# A minibinder against a cupin domain

The surface covered by the binder ran from a helical stretch near the target's C-terminus to a hollow of strands and loops lined with arginines and histidines. The target was a cupin domain-containing protein from Pseudomonadota, and the binder had 64 residues. All structures and effects on binding were computed rather than measured.

Target: MTGPKIYRWSELPREDVRPGVSRTAFRGENSVMVMNWLEPGMEKRPHSHPFEQLAYILSGRVRFEIGDEVVEVGAGEVLRIPPDVVHCGEAMGDEVAVNLDVFAPPRADYLHLTRYQDEDFG

Starting binder: MTREELEEKYKDYLEYGEEQRDPVTGKDYLYKTDLDDDNNLILYVYDEDDNLVKKIPVNPDDSV

Computed backbone of the complex, before any changes:
């Protein structure tokens, strides 16, 4: 009997998104997790989308502008970004920030990042 | 960037399509990413009768 397949975030295929931002993804049937690496000095990009976003900060600190509010979020902290609200995250300090985003249902435009899981889904 | 350069840059996005069941409505929708005529990356959503029901701009540079 084989046990469940275990993946390591550090070994997953990573794409460069824009200067100072890279990511990878891991999906289930009804959700996708997106790990982002945010470098100090990263390009800031205010944007919105019709997807609710749950953001968890694994390490480092991230300044979020969300609508008219500004918050700084550090390791171990979470927040919810409602659908269609303009938001912008930026790594603070001198170290890479690591941010995990959760989307449910999965964002279909991210699922190409999860092709390494195709055998698990069968 | 030319259209051809964008198509190469976003090749993995443009090759992907997936049917997903909407958990609220219980209906299946086809999600497919493509470039529109202005070279914007758009997530197109089609219902079970192949009608286009939603366009969602999804510029990969607009993340976090």
């Amino acid at each position: 009997m084989t046990g469940p397949k275990i993946y390591r975030w550090s070994e997953l295929p990573r794409e460069d998104v824009r200067p100072g931002v890279s990511r990878t993804a891991f999906r289930g049937e009804n959700s996708v997790m997106v790990m982002n690496w945010l470098e100090p000095g990263m390009e800031k990009r205010p944007h919105s989308h019709p997807f609710e976003q749950l953001a968890y900060i694994l390490s480092g600190r991230v300044r979020f502008e969300i609508g008219d509010e500004v918050v700084e979020v550090g390791a171990g902290e979470v927040l919810r970004i409602p659908p269609d609200v303009v938001h912008c995250g930026e790594a603070m300090g001198d170290e890479v920030a690591v941010n995990l985003d959760v989307f449910a249902p999965p964002r279909a435009d991210y699922l190409h990042l999860t092709r390494y899981q195709d055998e698990d889904f069968g | 960037m030319t259209r051809e350069e964008l198509e190469e840059k976003y090749k993995d996005y443009l090759e992907y399509g997936e049917e997903q069941r909407d958990p609220v409505t219980g209906k299946d929708y086809l999600y497919k990413t493509d470039l529109d005529d202005d070279n914007n990356l758009i997530l197109y959503v089609y219902d079970e009768d192949d009608n286009l029901v939603k366009k969602i701009p999804v510029n990969p540079d607009d993340s976090v």

Each variant was made from the template, the best design so far, and compared with it.

## The periphery and the strands

The first variant, E7K/E19Y/D37E, was predicted to leave binding about the same, and the template stayed. None of these positions held a steady contact with the target before or after.

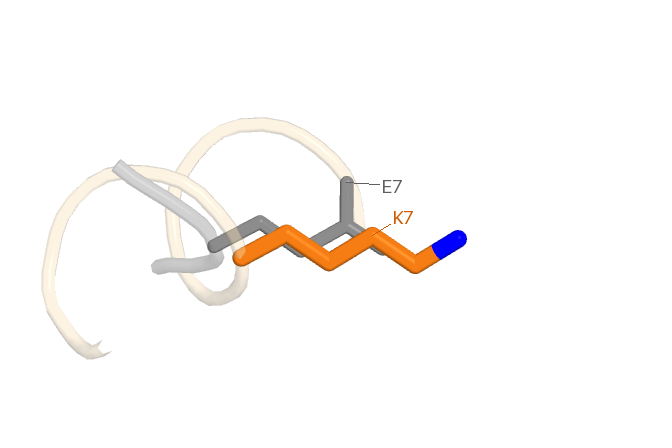
Binder E7K, with no target residue near enough to draw; close-ups show old side chains in gray, new ones in orange and target residues in blue. Throughout, dashed lines are the polar contacts of just the one model drawn; the text goes by what most predictions agree on, which may be fewer bonds.

I56W/V58Y was predicted to bind more weakly. Binder I56 had rested against the target's P50 and F51, and V58 against its D109. The aromatic replacements may have been too bulky, but the variant could not be placed reliably.

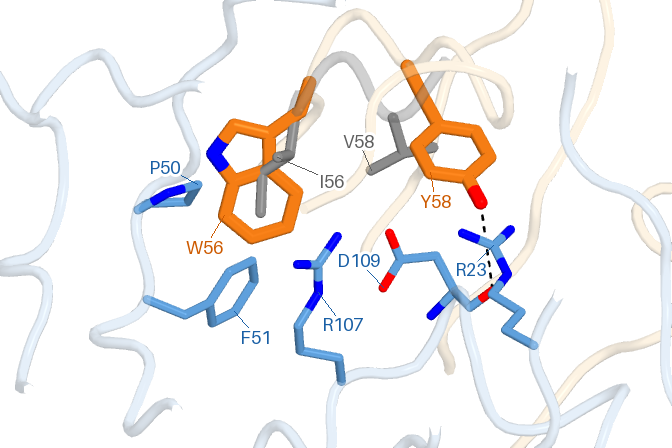
Binder I56W/V58Y near target P50, F51 and D109.

L43W/D62E was predicted to impair binding. Binder L43 had lain against the target's A108 and D109, while D62 paired with its R45 and touched H47. The modelled arrangement was too uncertain to assign blame.

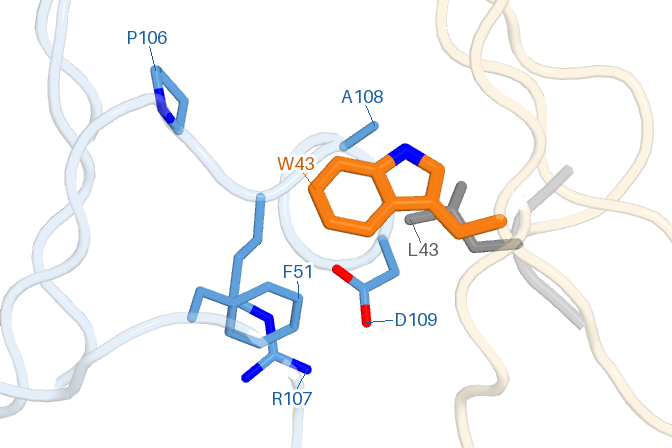
Binder L43W near target F51, A108 and D109.

## The helical face and the tail

E18K/D61E/D62E was predicted to bind more tightly and became the template. Binder position 18 traded a salt bridge with the target's R27 for one with its D118, despite now facing R27 with a like charge. The longer E61 took over the salt bridge to target R45 from position 62. Binder Y16 gained a hydrogen bond to target D118 and Y31 reached target L111, while I56 lost its contacts.

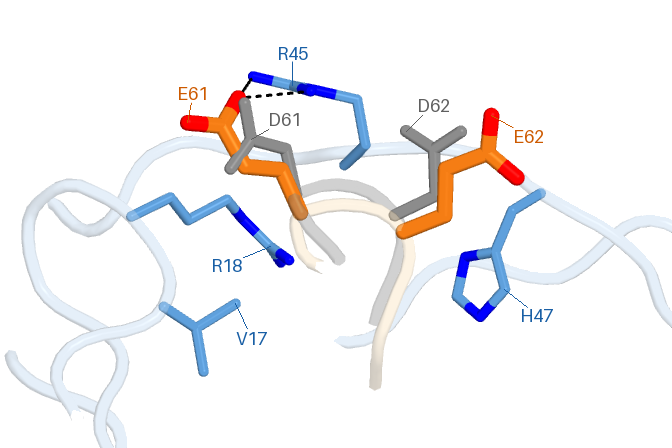
Binder D61E/D62E near target R18, R45 and H47.

With Y13R/T33H, binding was predicted to improve greatly, and both were carried forward. Binder Y13 had hydrogen-bonded to the target's E15, R23 and H112. Arginine stayed against H112, formed a salt bridge with E15 and bonded to the backbone of D109, although it sat near R23. Binder H33 reached target D109, which threonine had not. Either substitution could have driven the gain.

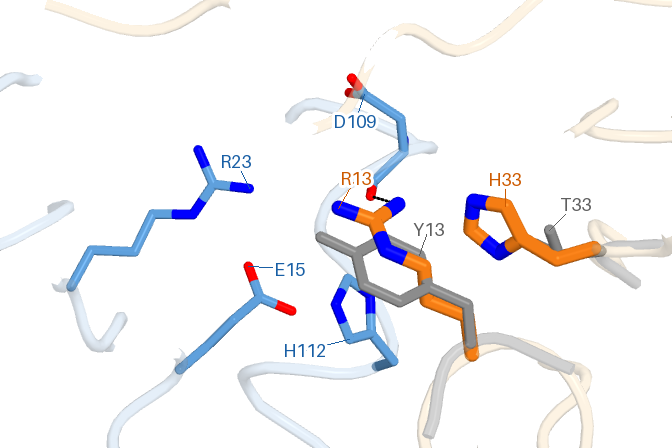
Binder Y13R/T33H near target E15, R23, D109 and H112.

H33A/E61D was predicted to be harmful. Alanine gave up the contact with target D109, and binder L43 lost it too. The shorter D61 kept the salt bridge to target R45 but no longer lay against target R18. Reach may have mattered at either position.

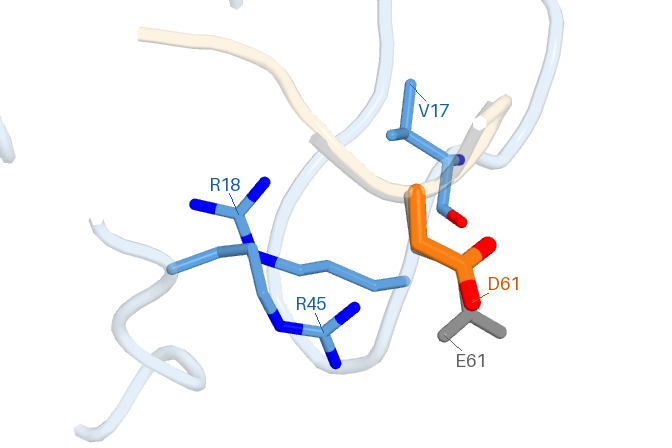
Binder E61D near target V17, R18 and R45.

Y31I/V58R was predicted to bind far more weakly, with no dependable model of the complex. Binder Y31 had covered the target's A108 and L111, which isoleucine might not span. An arginine at 58, beside target D109, looked complementary but also lay near target R107.

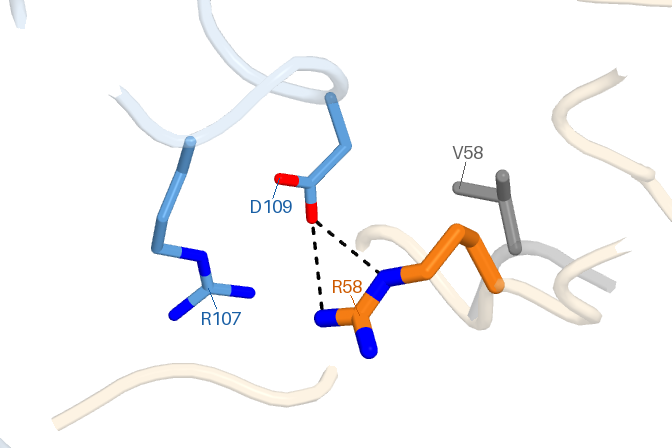
Binder V58R near target R107 and D109.

A large impairment was also predicted for K18E/L43H/E62F, whose placement was uncertain. It removed the lysine paired with target D118, put a polar ring where leucine had met target A108, and stripped an acid from beside target H47. Their separate effects were unresolved.

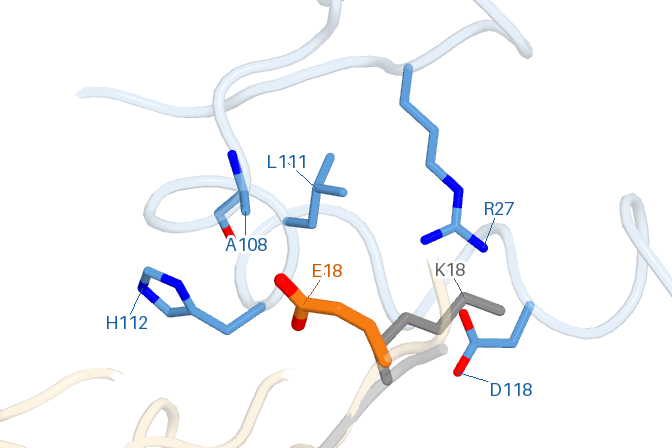
Binder K18E near target R27, L111 and D118.

E62N/S63A was predicted to be harmless, though no gain, and was not kept. Binder N62 still touched target H47. A63 lost one hydrogen bond to target R18 but kept the one made through its backbone. In this template, the charge at 62 and the hydroxyl at 63 appeared dispensable.

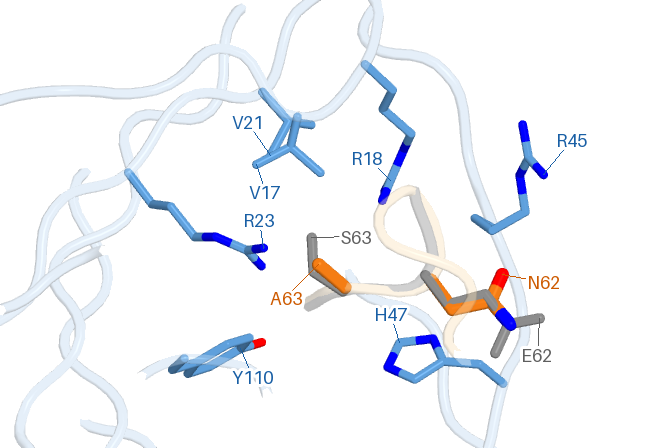
Binder E62N/S63A near target R18, R45 and H47.

R13Y/K18L/Q20Y was predicted to weaken binding. Binder Y20 extended beyond target L111 to R27, E29 and P106, and bonded to the target's backbone. However, the salt bridges to target E15 and D118 disappeared, and binder Y16 and Y31 slipped off L111. The new contacts apparently did not repay those losses.

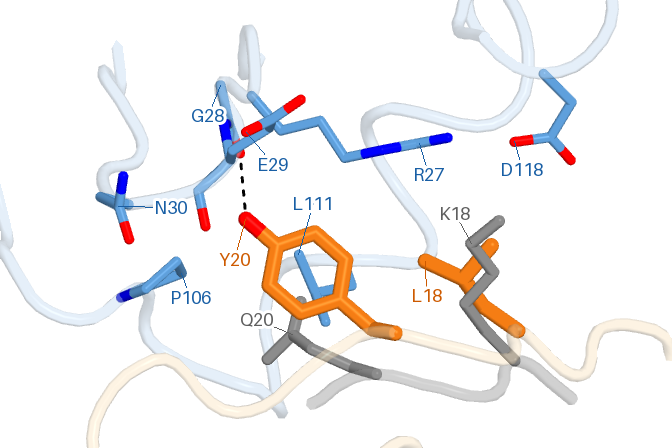
Binder K18L/Q20Y near target R27, E29, P106, L111 and D118.

D12L/E62K was predicted to be very harmful and gave no trustworthy binding position. Binder D12 had only grazed target H112. Lysine at 62 brought a positive charge toward the target's R18 and R45, so repulsion was a plausible, unproven cause.

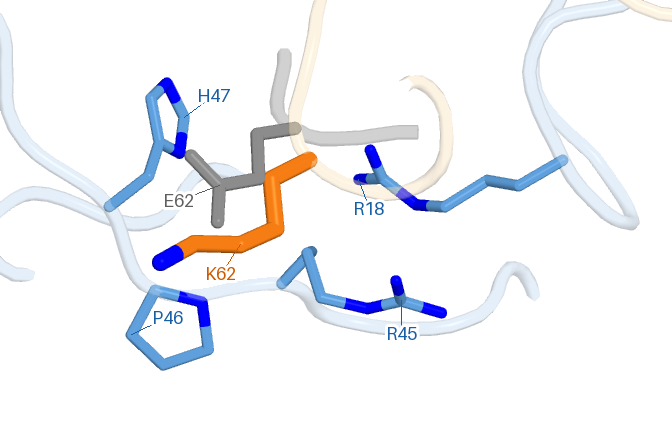
Binder E62K, laid onto the template's pose, near target R18, R45 and H47.

## The tail and the binder's sheet

E15D/V58D/V64P was predicted to bind more weakly. Binder position 15 remained marginal, while D58 set a negative charge beside target D109. Binder V64 had sat against the target's N36, L38 and G89, with a backbone hydrogen bond to G89. Proline, which has no amide hydrogen, lost that bond and kept only L38 of those neighbours, though it bonded to target H47.

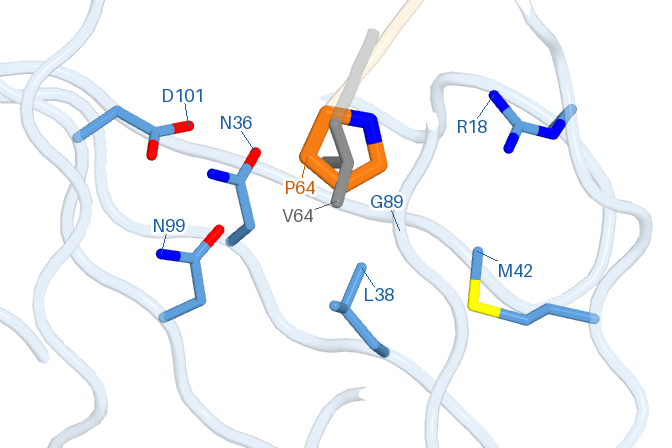
Binder V64P near target N36, L38 and G89.

V24E/N59D was predicted to be helpful and became the template. Binder position 24 made no steady contact either way, but D59 gained a salt bridge with target R45. Nearby, binder E62 paired with target R107 and bonded through its backbone to R23, while S63 exchanged a hydrogen bond to target R18 for one to N36. A better anchored tail was the likelier explanation, although N59D was not tried alone.

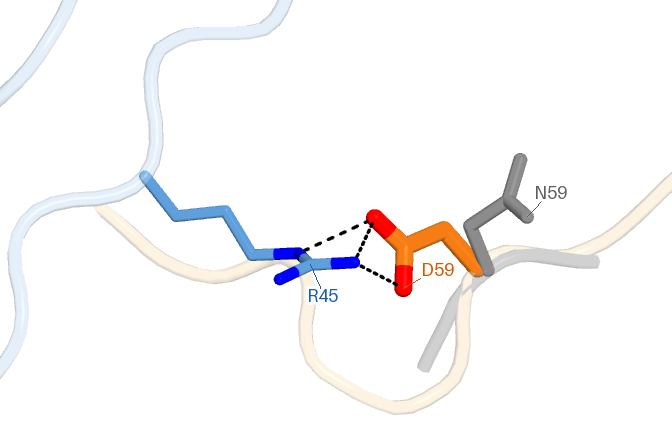
Binder N59D near target R45.

For G17P/Y31W, predicted binding fell sharply. Tryptophan kept the contact with target A108 but lost L111. Binder position 17 had no steady contact in either form, though proline could have strained its loop.

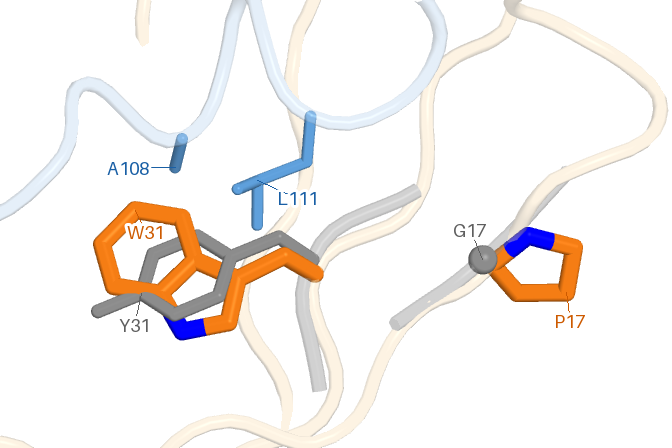
Binder G17P/Y31W near target A108 and L111.

D59E/P60Q was predicted to impair binding severely. Binder E59 kept the charge but lost the salt bridge to target R45, and E61 came away from target R18. Position 60 only brushed the target either way. Both the shorter acid and the stiff proline may have helped hold the tail in place.

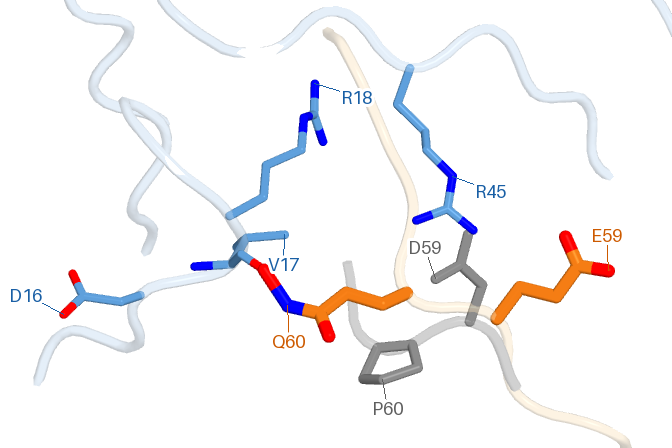
Binder D59E/P60Q near target V17, R18 and R45.

K18M/Y31W was predicted to bind much more weakly. Methionine touched the target's R27 and L111 but could not pair with D118. Tryptophan again missed L111, as did binder Q20, and binder P23 left target P105. Two large losses sharing Y31W cast suspicion on it without isolating it.

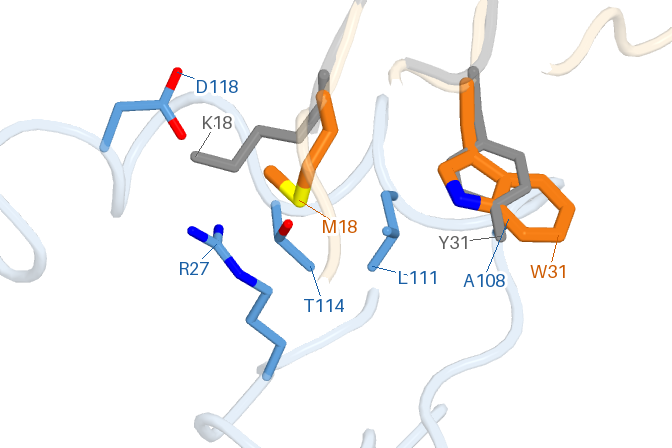
Binder K18M/Y31W near target R27, A108, L111 and D118.

Y16S/E61I/E62Y was predicted to be strongly harmful, and its position on the target was unresolved. Serine removed a ring that had covered the target's L111, H112, R115 and D118. The other substitutions removed the acids paired with target R45 and R107, so both ends of the interface probably suffered.

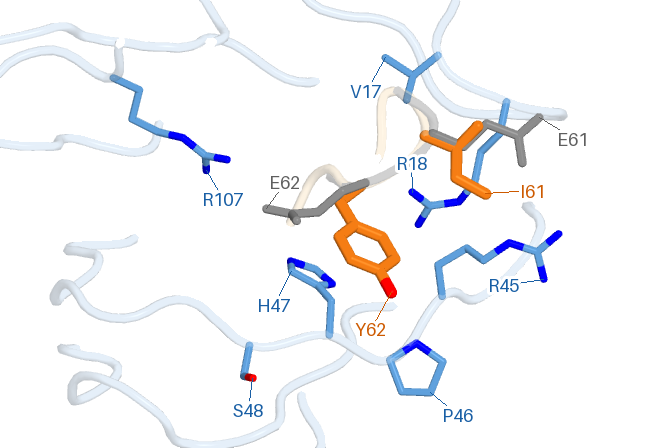
Binder E61I/E62Y near target R18, R45, H47 and R107.

## The whole interface

The best design carried Y13R/E18K/V24E/T33H/N59D/D61E/D62E. It was predicted to bind far more tightly than the start, with a confidently modelled interface.

Final binder: MTREELEEKYKDRLEYGKEQRDPETGKDYLYKHDLDDDNNLILYVYDEDDNLVKKIPVDPEESV

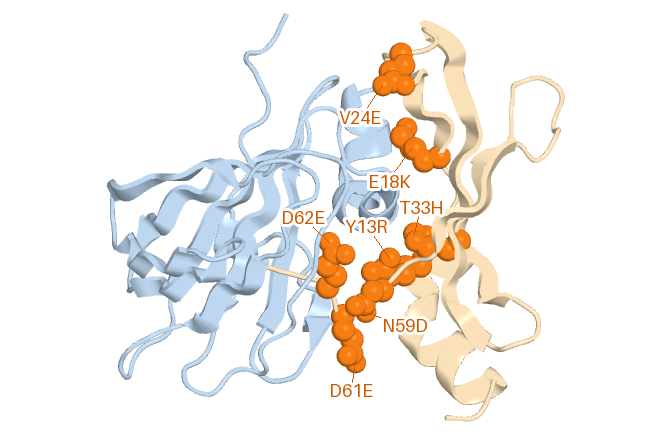
The final complex, with the target pale blue, the binder pale orange and side chains that differ from the start as orange spheres.

Against the target's helical face, the predictions favored tyrosines at binder positions 16 and 31 covering L111, and a lysine at 18 reaching D118. Around target A108 and D109, they favored binder R13 bonding to the backbone, with H33, L43 and V58 alongside.

In the hollow, they favored an acidic binder tail: D59 and E61 at target R45, P60 between them, and V64 against target N36, L38 and G89. Position 62 took glutamate or, in an earlier template, asparagine, and the backbone at 63 seemed to matter more than its side chain.

Since substitutions always came in groups, the cautions are inferences. The predictions argued against replacing binder Y16, Y31 or K18, bulky residues at 43, 56 or 58, charge at 58, a changed acid length at 59 or 61, a basic or aromatic residue at 62, and proline at 64.